Redesigning a minibinder against a Haladaptatus DUF7344 protein

The target was a DUF7344 domain-containing protein from unclassified Haladaptatus.

Target sequence: MSGRYHPSDDDTNQPATTVPHRSDLDIVLRAVNHPYRRHVLRYLESAADPQPVADIAAAVIDAIDQQTYSERQQLAIVLRHRHLPLLTDAELIERTDRDLITATEMTSDAMQLLETARDYFD

Starting binder sequence: IPPDEVLDEERGLTYGEAFELARYARQHPDEDWTPSDRRMIRRFMRELEESGISFEEFERRLEAYRRR

The two are predicted to dock like this:
């Protein structure tokens, strides 16, 4: 056996690490650095069950001072195809089945970070 | 190019939706658009060019389509 194959599939059971995840922090901070994405997180944090994308979009758009049907349609598309994917990539939301979305364990941590920052600068 | 036809099957993104994303990006150039977003918009714009349809002509057709 020449050892030409080195499978990297070793399930190490060494879980404890003290190294911080700096890329995770930068990703999370970028993801919450938009008022619409913060509205999504507040909505999902208050919800008991997974929420349809359409309901999330309606809740966020209703909180914004936007009035025309055309502007609402555009914003719903932007939420679905830009803002929600950004939150998913940051692991702040996840899709369950189809178009259902729920908060993750990281959502409360991110919202606490934002509250702390807000209190510091008020 | 029909507005309700799918441009990106994995996203479920139609041509009409891609147009709205592209229009929003023009209105908000200072937002932090991801490389993935920019690739999708460029793909949409390239398909318009190949079809001989300007951005403004697609807008007009989309408005007419939505009134049907």
């Amino acid at each position: 056996m020449s050892g030409r194959y080195h499978p990297s599939d070793d399930d190490t059971n060494q879980p404890a690490t003290t190294v911080p995840h700096r890329s995770d922090l930068d990703i999370v901070l970028r993801a919450v650095n938009h008022p619409y994405r913060r509205h999504v997180l507040r909505y999902l944090e208050s919800a008991a069950d997974p929420q349809p994308v359409a309901d999330i979009a309606a809740a966020v758009i209703d909180a914004i001072d936007q009035q025309t049907y055309s502007e609402r349609q555009q914003l719903a598309i932007v939420l679905r195809h830009r803002h929600l994917p950004l939150l998913t990539d940051a692991e702040l939301i996840e899709r369950t089945d189809r178009d259902l979305i729920t908060a993750t364990e990281m959502t409360s941590d991110a919202m606490q970070l934002l509250e702390t920052a807000r209190d510091y600068f008020d | 190019i029909p507005p309700d036809e799918v441009l990106d099957e994995e996203r479920g993104l139609t041509y009409g939706e891609a147009f709205e994303l592209a229009r929003y990006a023009r209105q908000h150039p200072d937002e932090d658009w991801t490389p993935s977003d920019r690739r999708m918009i460029r793909r949409f714009m390239r398909e318009l060019e190949e079809s001989g349809i300007s951005f403004e002509e697609f807008e007009r057709r989309l408005e007419a389509y939505r009134r049907r």

Every structure and every verdict on binding here came from a prediction of the interface, not from a measurement.

1. The first swap was Y24->K, in helix 1 of the binder, where the tyrosine lay against the target's Q74, L75 and V78. The variant came out far behind the starting design in the prediction. It could no longer be placed reliably on the target, so its contacts were unknown. The broad aromatic ring had probably covered a largely nonpolar patch that a flexible, charged lysine suited poorly. The starting sequence remained the working design.

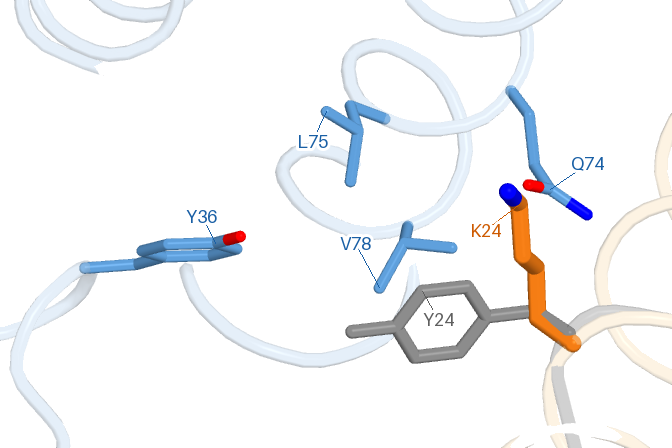
Y24->K laid onto the earlier design's pose, with the old side chain in gray, the new one in orange, and target residues Y36, Q74, L75 and V78 in blue. In every panel, a dashed line is a polar contact in that particular model; only those that persist from model to model count as bonds in the text.

2. E17->V replaced a helix 1 glutamate that rested on target I77, formed a salt bridge with target R80 and hydrogen-bonded to target H81. The swap was predicted to weaken binding and was dropped. Valine touched I77 and H81 but could make neither polar interaction, which was the likely cost. Elsewhere, binder Y24 gained a hydrogen bond to target H83, and binder D37 lost its salt bridge with target R82.

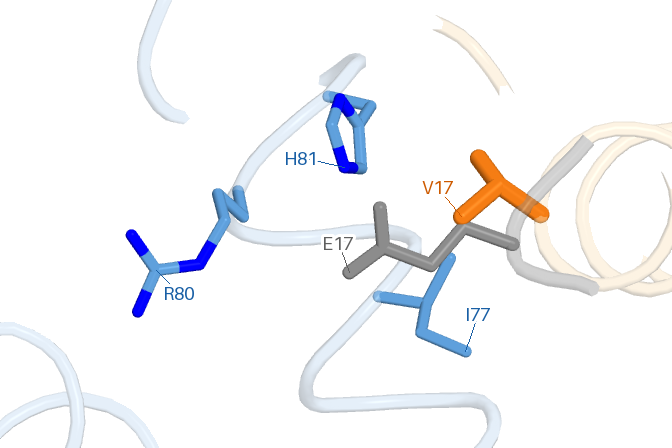
E17->V with target residues I77, R80 and H81.

3. This trial combined E20->S and R23->L in helix 1. The glutamate had leaned on the target's Q74 and I77, while the arginine only grazed its S70 and Q74. In the prediction, the pair came out behind the working design. Serine kept both contacts and made a backbone hydrogen bond to Q74, and leucine settled against Q74 too. Binder E17 gained packing with target H81, while binder L21 lost touch with target I77. These contacts did not explain the setback, and neither swap was kept.

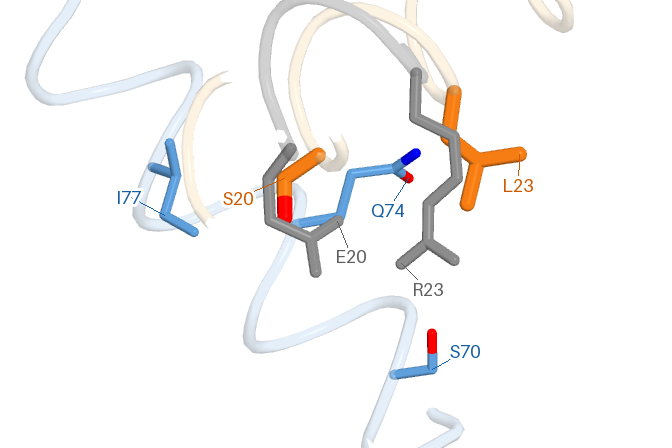
E20->S and R23->L with target residues S70, Q74 and I77.

4. L7->F and L13->M changed the loop before binder helix 1. L7 had no lasting contact with the target, whereas L13 sat against target H81. Together the swaps were predicted to strengthen binding, and both entered the working design. Phenylalanine likewise found no regular partner, methionine stayed on H81, and binder L21 lost its contact with target I77. The flexible methionine may have fitted the histidine ring better, or the phenylalanine may have steadied the loop, but neither was tested alone.

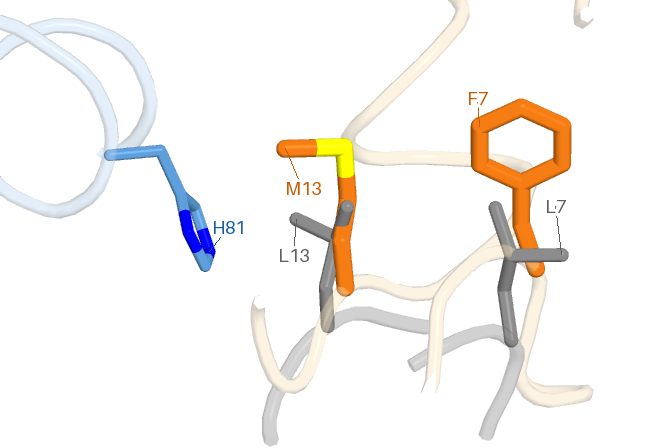
L13->M and L7->F, shown with target residue H81.

5. In the same loop, R11->M replaced an arginine that just brushed target H81. This variant came out behind the new working design in the prediction and was set aside. Methionine made equally faint contact with H81, so the interface offered no clear reason for the difference.

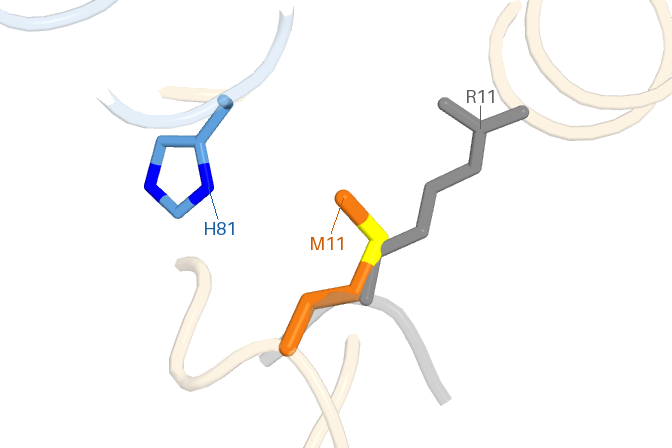
R11->M with target residue H81.

6. E17->Y in helix 1 was paired with R66->K in helix 3. In the working design, E17 lay against the target's I77 and H81 and hydrogen-bonded to the latter, while R66 packed and hydrogen-bonded with target Q73. The pair was predicted to weaken binding greatly and was discarded. Tyrosine preserved the packing without the hydrogen bond, and lysine hardly reached Q73. Losing polar anchors on separate helices was a plausible cause, although the share due to each swap was unknown.

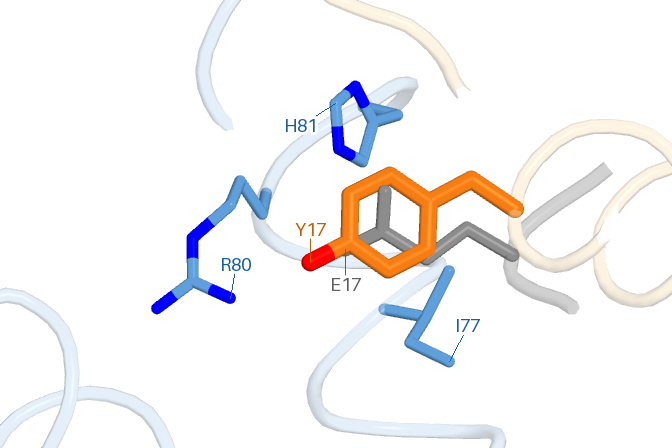
E17->Y with target residues I77, R80 and H81.

7. Next came E20->Q in helix 1 with E63->R in helix 3. E20 rested on the target's Q74 and I77, with a backbone hydrogen bond to Q74, and E63 skimmed target S70. The prediction put the variant behind, leaving the working design unchanged. Glutamine reproduced the contacts of E20, but the new arginine had no consistent partner, and binder R66 lost its hold on target Q73. A positive charge about a helical turn from R66 may have displaced it, though removing the charge at position 20 could also have mattered.

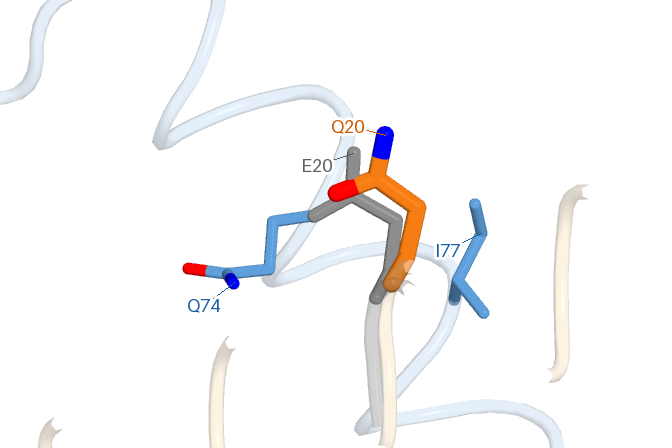
E20->Q with target residues Q74 and I77.

8. E17->D and Q27->E were made together in helix 1. E17 touched target I77 and H81 and hydrogen-bonded to the histidine, and Q27 hydrogen-bonded to target Q74. The variant came out about level in the prediction and was not adopted. Aspartate retained the contacts of E17, while the new glutamate at position 27 only grazed Q74. This suggested that a shorter acid could serve H81, and that the bond from Q27 was dispensable.

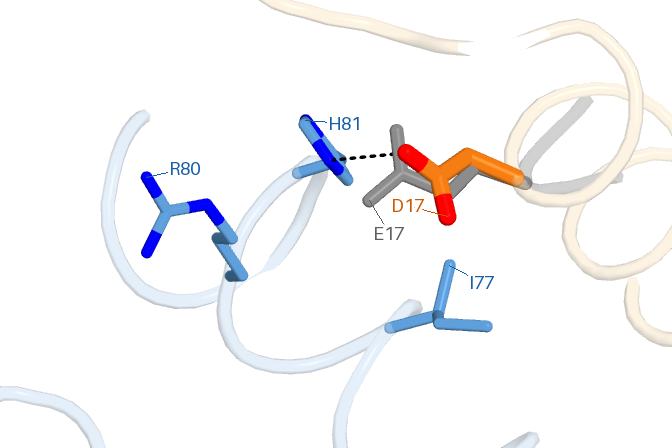
E17->D with target residues I77, R80 and H81.

9. R23->I and Y24->L altered neighbors in helix 1. Here the arginine hydrogen-bonded to target S70, and the tyrosine covered target Q74 and V78. The variant fell far behind in the prediction and was dropped. Isoleucine made no sustained contact, and leucine reached only V78. Binder Q27 lost its bond to Q74, although binder L21 regained target I77 and binder D32 formed salt bridges with target R37 and R82. Read alongside trial 1, the result pointed toward the missing aromatic ring, but a contribution from R23->I could not be excluded.

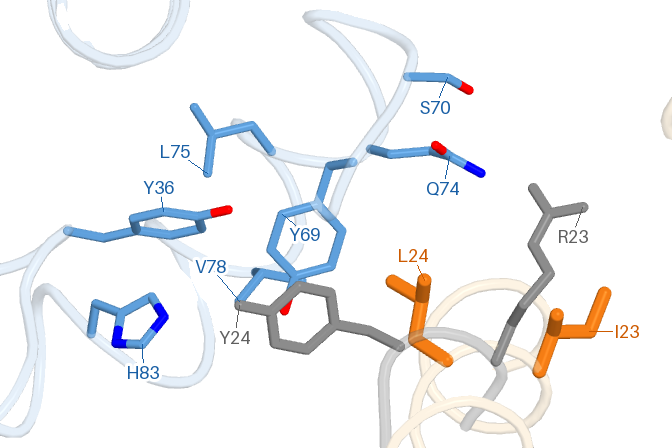
Y24->L and R23->I with target residues including S70, Q74, L75 and V78.

10. E31->M lay in the loop between binder helices 1 and 2. The glutamate packed and hydrogen-bonded with target H34 and formed a salt bridge with target R82. Binding was predicted to weaken, so E31 stayed. Methionine lay against the target's R82 and H83, and binder Q27 lost its hydrogen bond to target Q74. Nonpolar packing apparently could not replace a carboxylate that engaged both a histidine and an arginine.

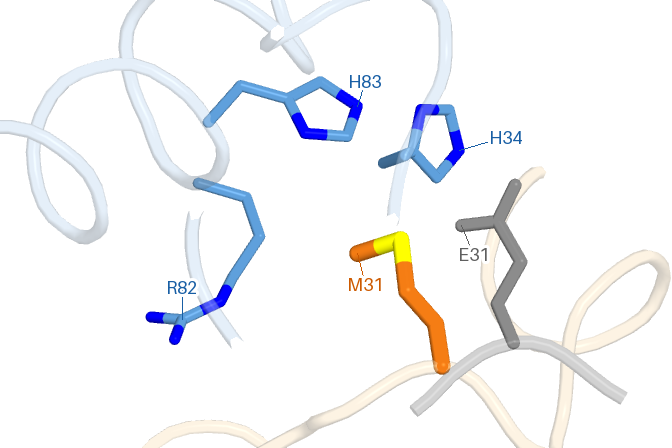
E31->M with target residues H34, R82 and H83.

11. D37->E lengthened an acidic side chain in binder helix 2 by one methylene group. In the working design, the aspartate made only glancing contact with target R82. The swap came out ahead in the prediction and was carried forward with F7 and M13. Glutamate lay along R82 and formed a salt bridge with it, while binder D32 gave up its backbone hydrogen bond to that arginine. The extra reach probably let the opposite charges pair more comfortably.

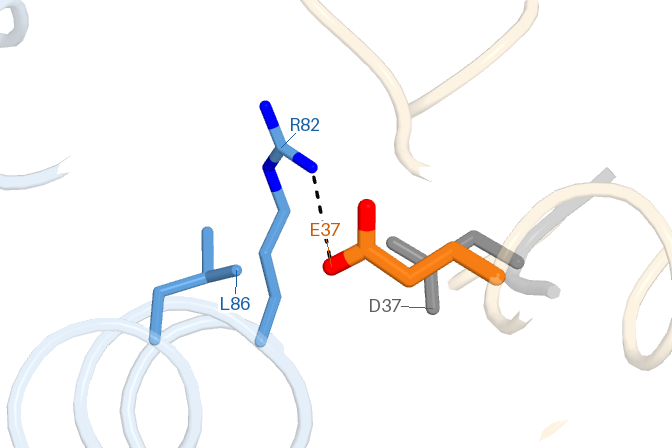
Binder swap D37->E with target residues R82 and L86.

12. W33->Q removed a tryptophan, in the loop before helix 2, that rested against target R82. It was predicted to weaken binding relative to the updated working design and was not kept. Glutamine scarcely met R82. Binder Y24 and T34 picked up contacts with target R82 and L86, respectively, while binder E17 let go of target H81. A flat indole ring is a good partner for arginine, and the smaller amide probably could not offer the same support.

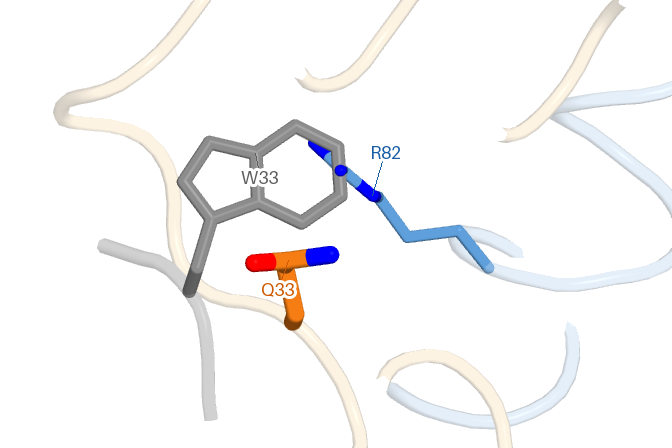
W33->Q with target residue R82.

13. E37->H replaced the helix 2 glutamate that packed and paired its charge with target R82. In the prediction this variant came out far behind, and E37 was retained. Histidine hydrogen-bonded to the backbone of target H81 instead. Binder D32 recovered its backbone bond to R82 but lost a salt bridge with target R30. The order of glutamate, then aspartate, then the mostly neutral histidine suggested that this position needed both negative charge and reach.

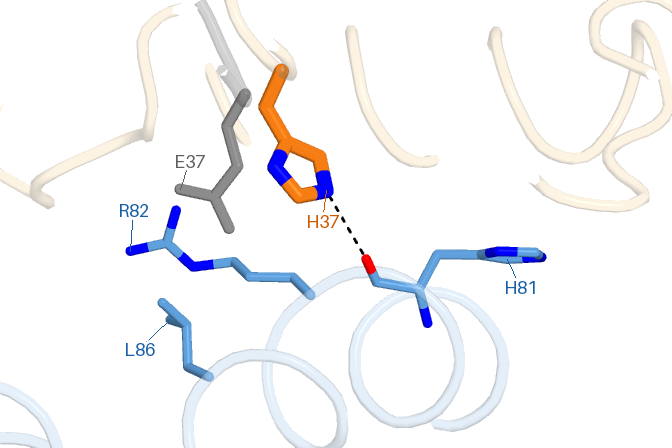
Binder swap E37->H with target residues H81, R82 and L86.

14. E17->D was combined with A25->Y, also in helix 1. E17 contacted target I77 and H81, with a hydrogen bond to H81, while A25 had no persistent target contact. Predicted binding was essentially unchanged, and the working design stood. Aspartate again matched the glutamate's contacts, and tyrosine did not engage the target, although binder E31 lost its packing against target H34. The added ring seemed to lie outside the interface.

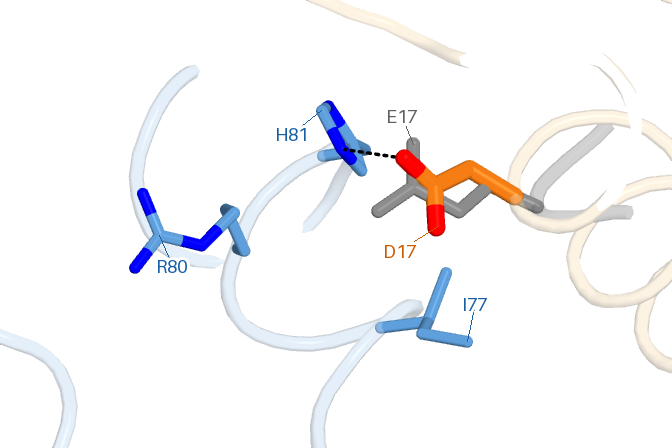
E17->D beside target residues I77, R80 and H81.

15. E17->D was then made alone, shortening the same partner of target I77 and H81. It finished roughly even with the working design in the prediction and was not taken up. Both the packing and the hydrogen bond to H81 survived. Set against valine and tyrosine, this implied that a carboxylate mattered more here than side-chain length.

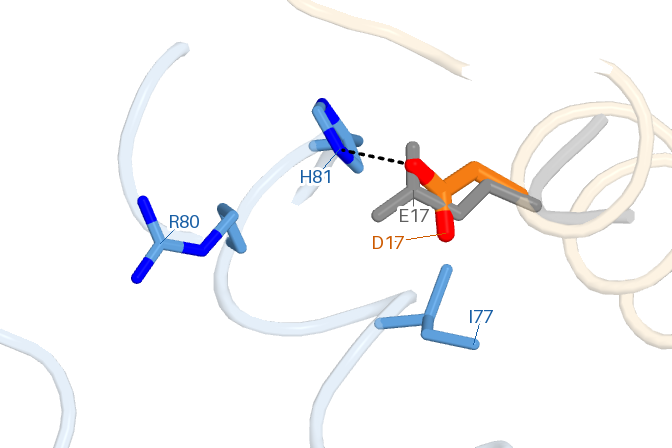
The swap E17->D, with the target's I77, R80 and H81.

16. R23->K exchanged one basic residue for another in helix 1, where the arginine now only brushed target S70 and Q74. The prediction showed little difference, and R23 remained. Lysine touched just Q74, and lightly, as might be expected of a conservative swap at the rim of the interface.

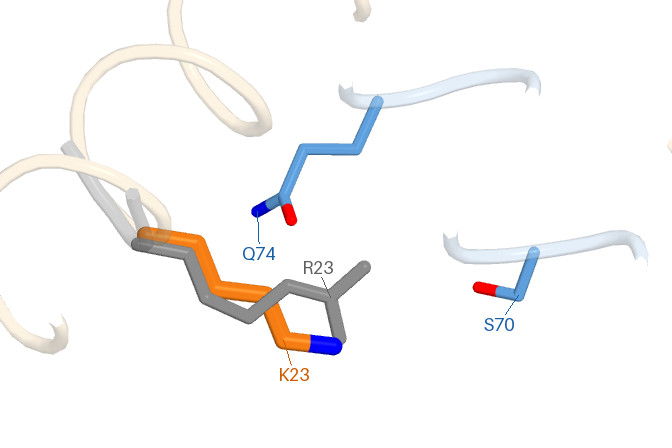
R23->K with target residues S70 and Q74.

17. E31->L replaced the loop glutamate that linked target H34, through packing and a hydrogen bond, with target R82, through a salt bridge. The swap was predicted to weaken binding and was dropped. Leucine kept only a faint contact with R82. As with methionine, the likely reason was that a hydrophobic side chain could supply neither polar interaction.

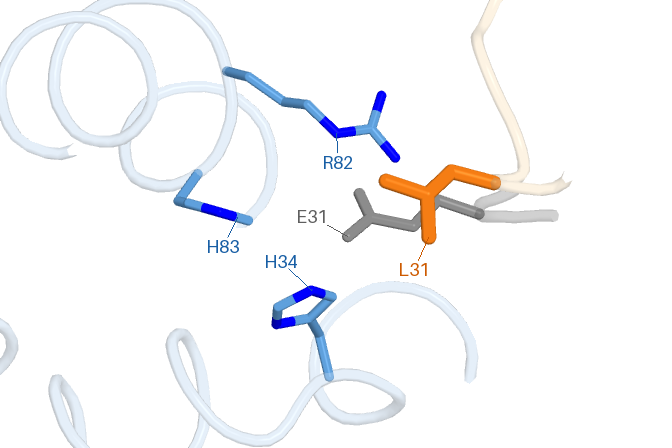
E31->L with target residues H34, R82 and H83.

The best design overall carried L7->F, L13->M and D37->E. It came out far ahead of the starting design in the prediction, and its interface was modelled with confidence.

Final binder sequence: IPPDEVFDEERGMTYGEAFELARYARQHPDEDWTPSERRMIRRFMRELEESGISFEEFERRLEAYRRR

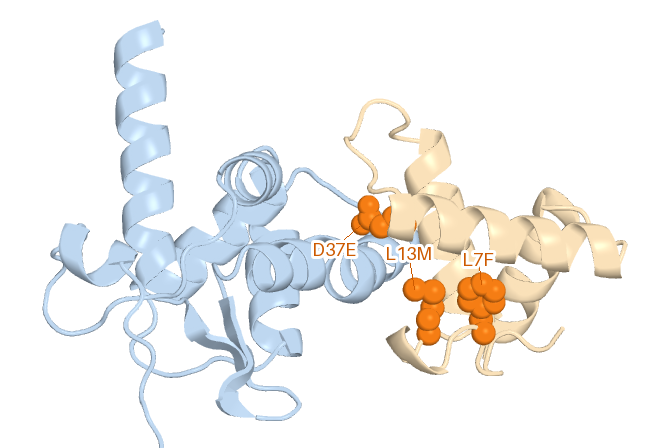
The whole final complex, with the target in pale blue, the binder in pale orange, and the side chains that differ from the start as orange spheres.

Against this target, the predictions favored a binder that surrounded target R82 with acidic and aromatic side chains. Binder position 37 did best with the reach and charge of glutamate, position 31 with a glutamate that also engaged target H34, and position 33 with tryptophan. Along binder helix 1, they favored tyrosine at 24 over the target's Q74 and V78, and either acid at 17 to hydrogen-bond with target H81. Binder F7 and M13 were favored as a pair. Binder E20, on target Q74 and I77, and binder R66, on target Q73, also seemed worth keeping, although neither was changed alone.

Lysine at binder position 23 was tolerated without benefit, as were glutamate at 27 and tyrosine at 25, each alongside E17->D. The predictions argued against removing the rings at binder positions 24 and 33, putting hydrophobic residues in place of the acids at 17 and 31, and using histidine at 37 or methionine at 11.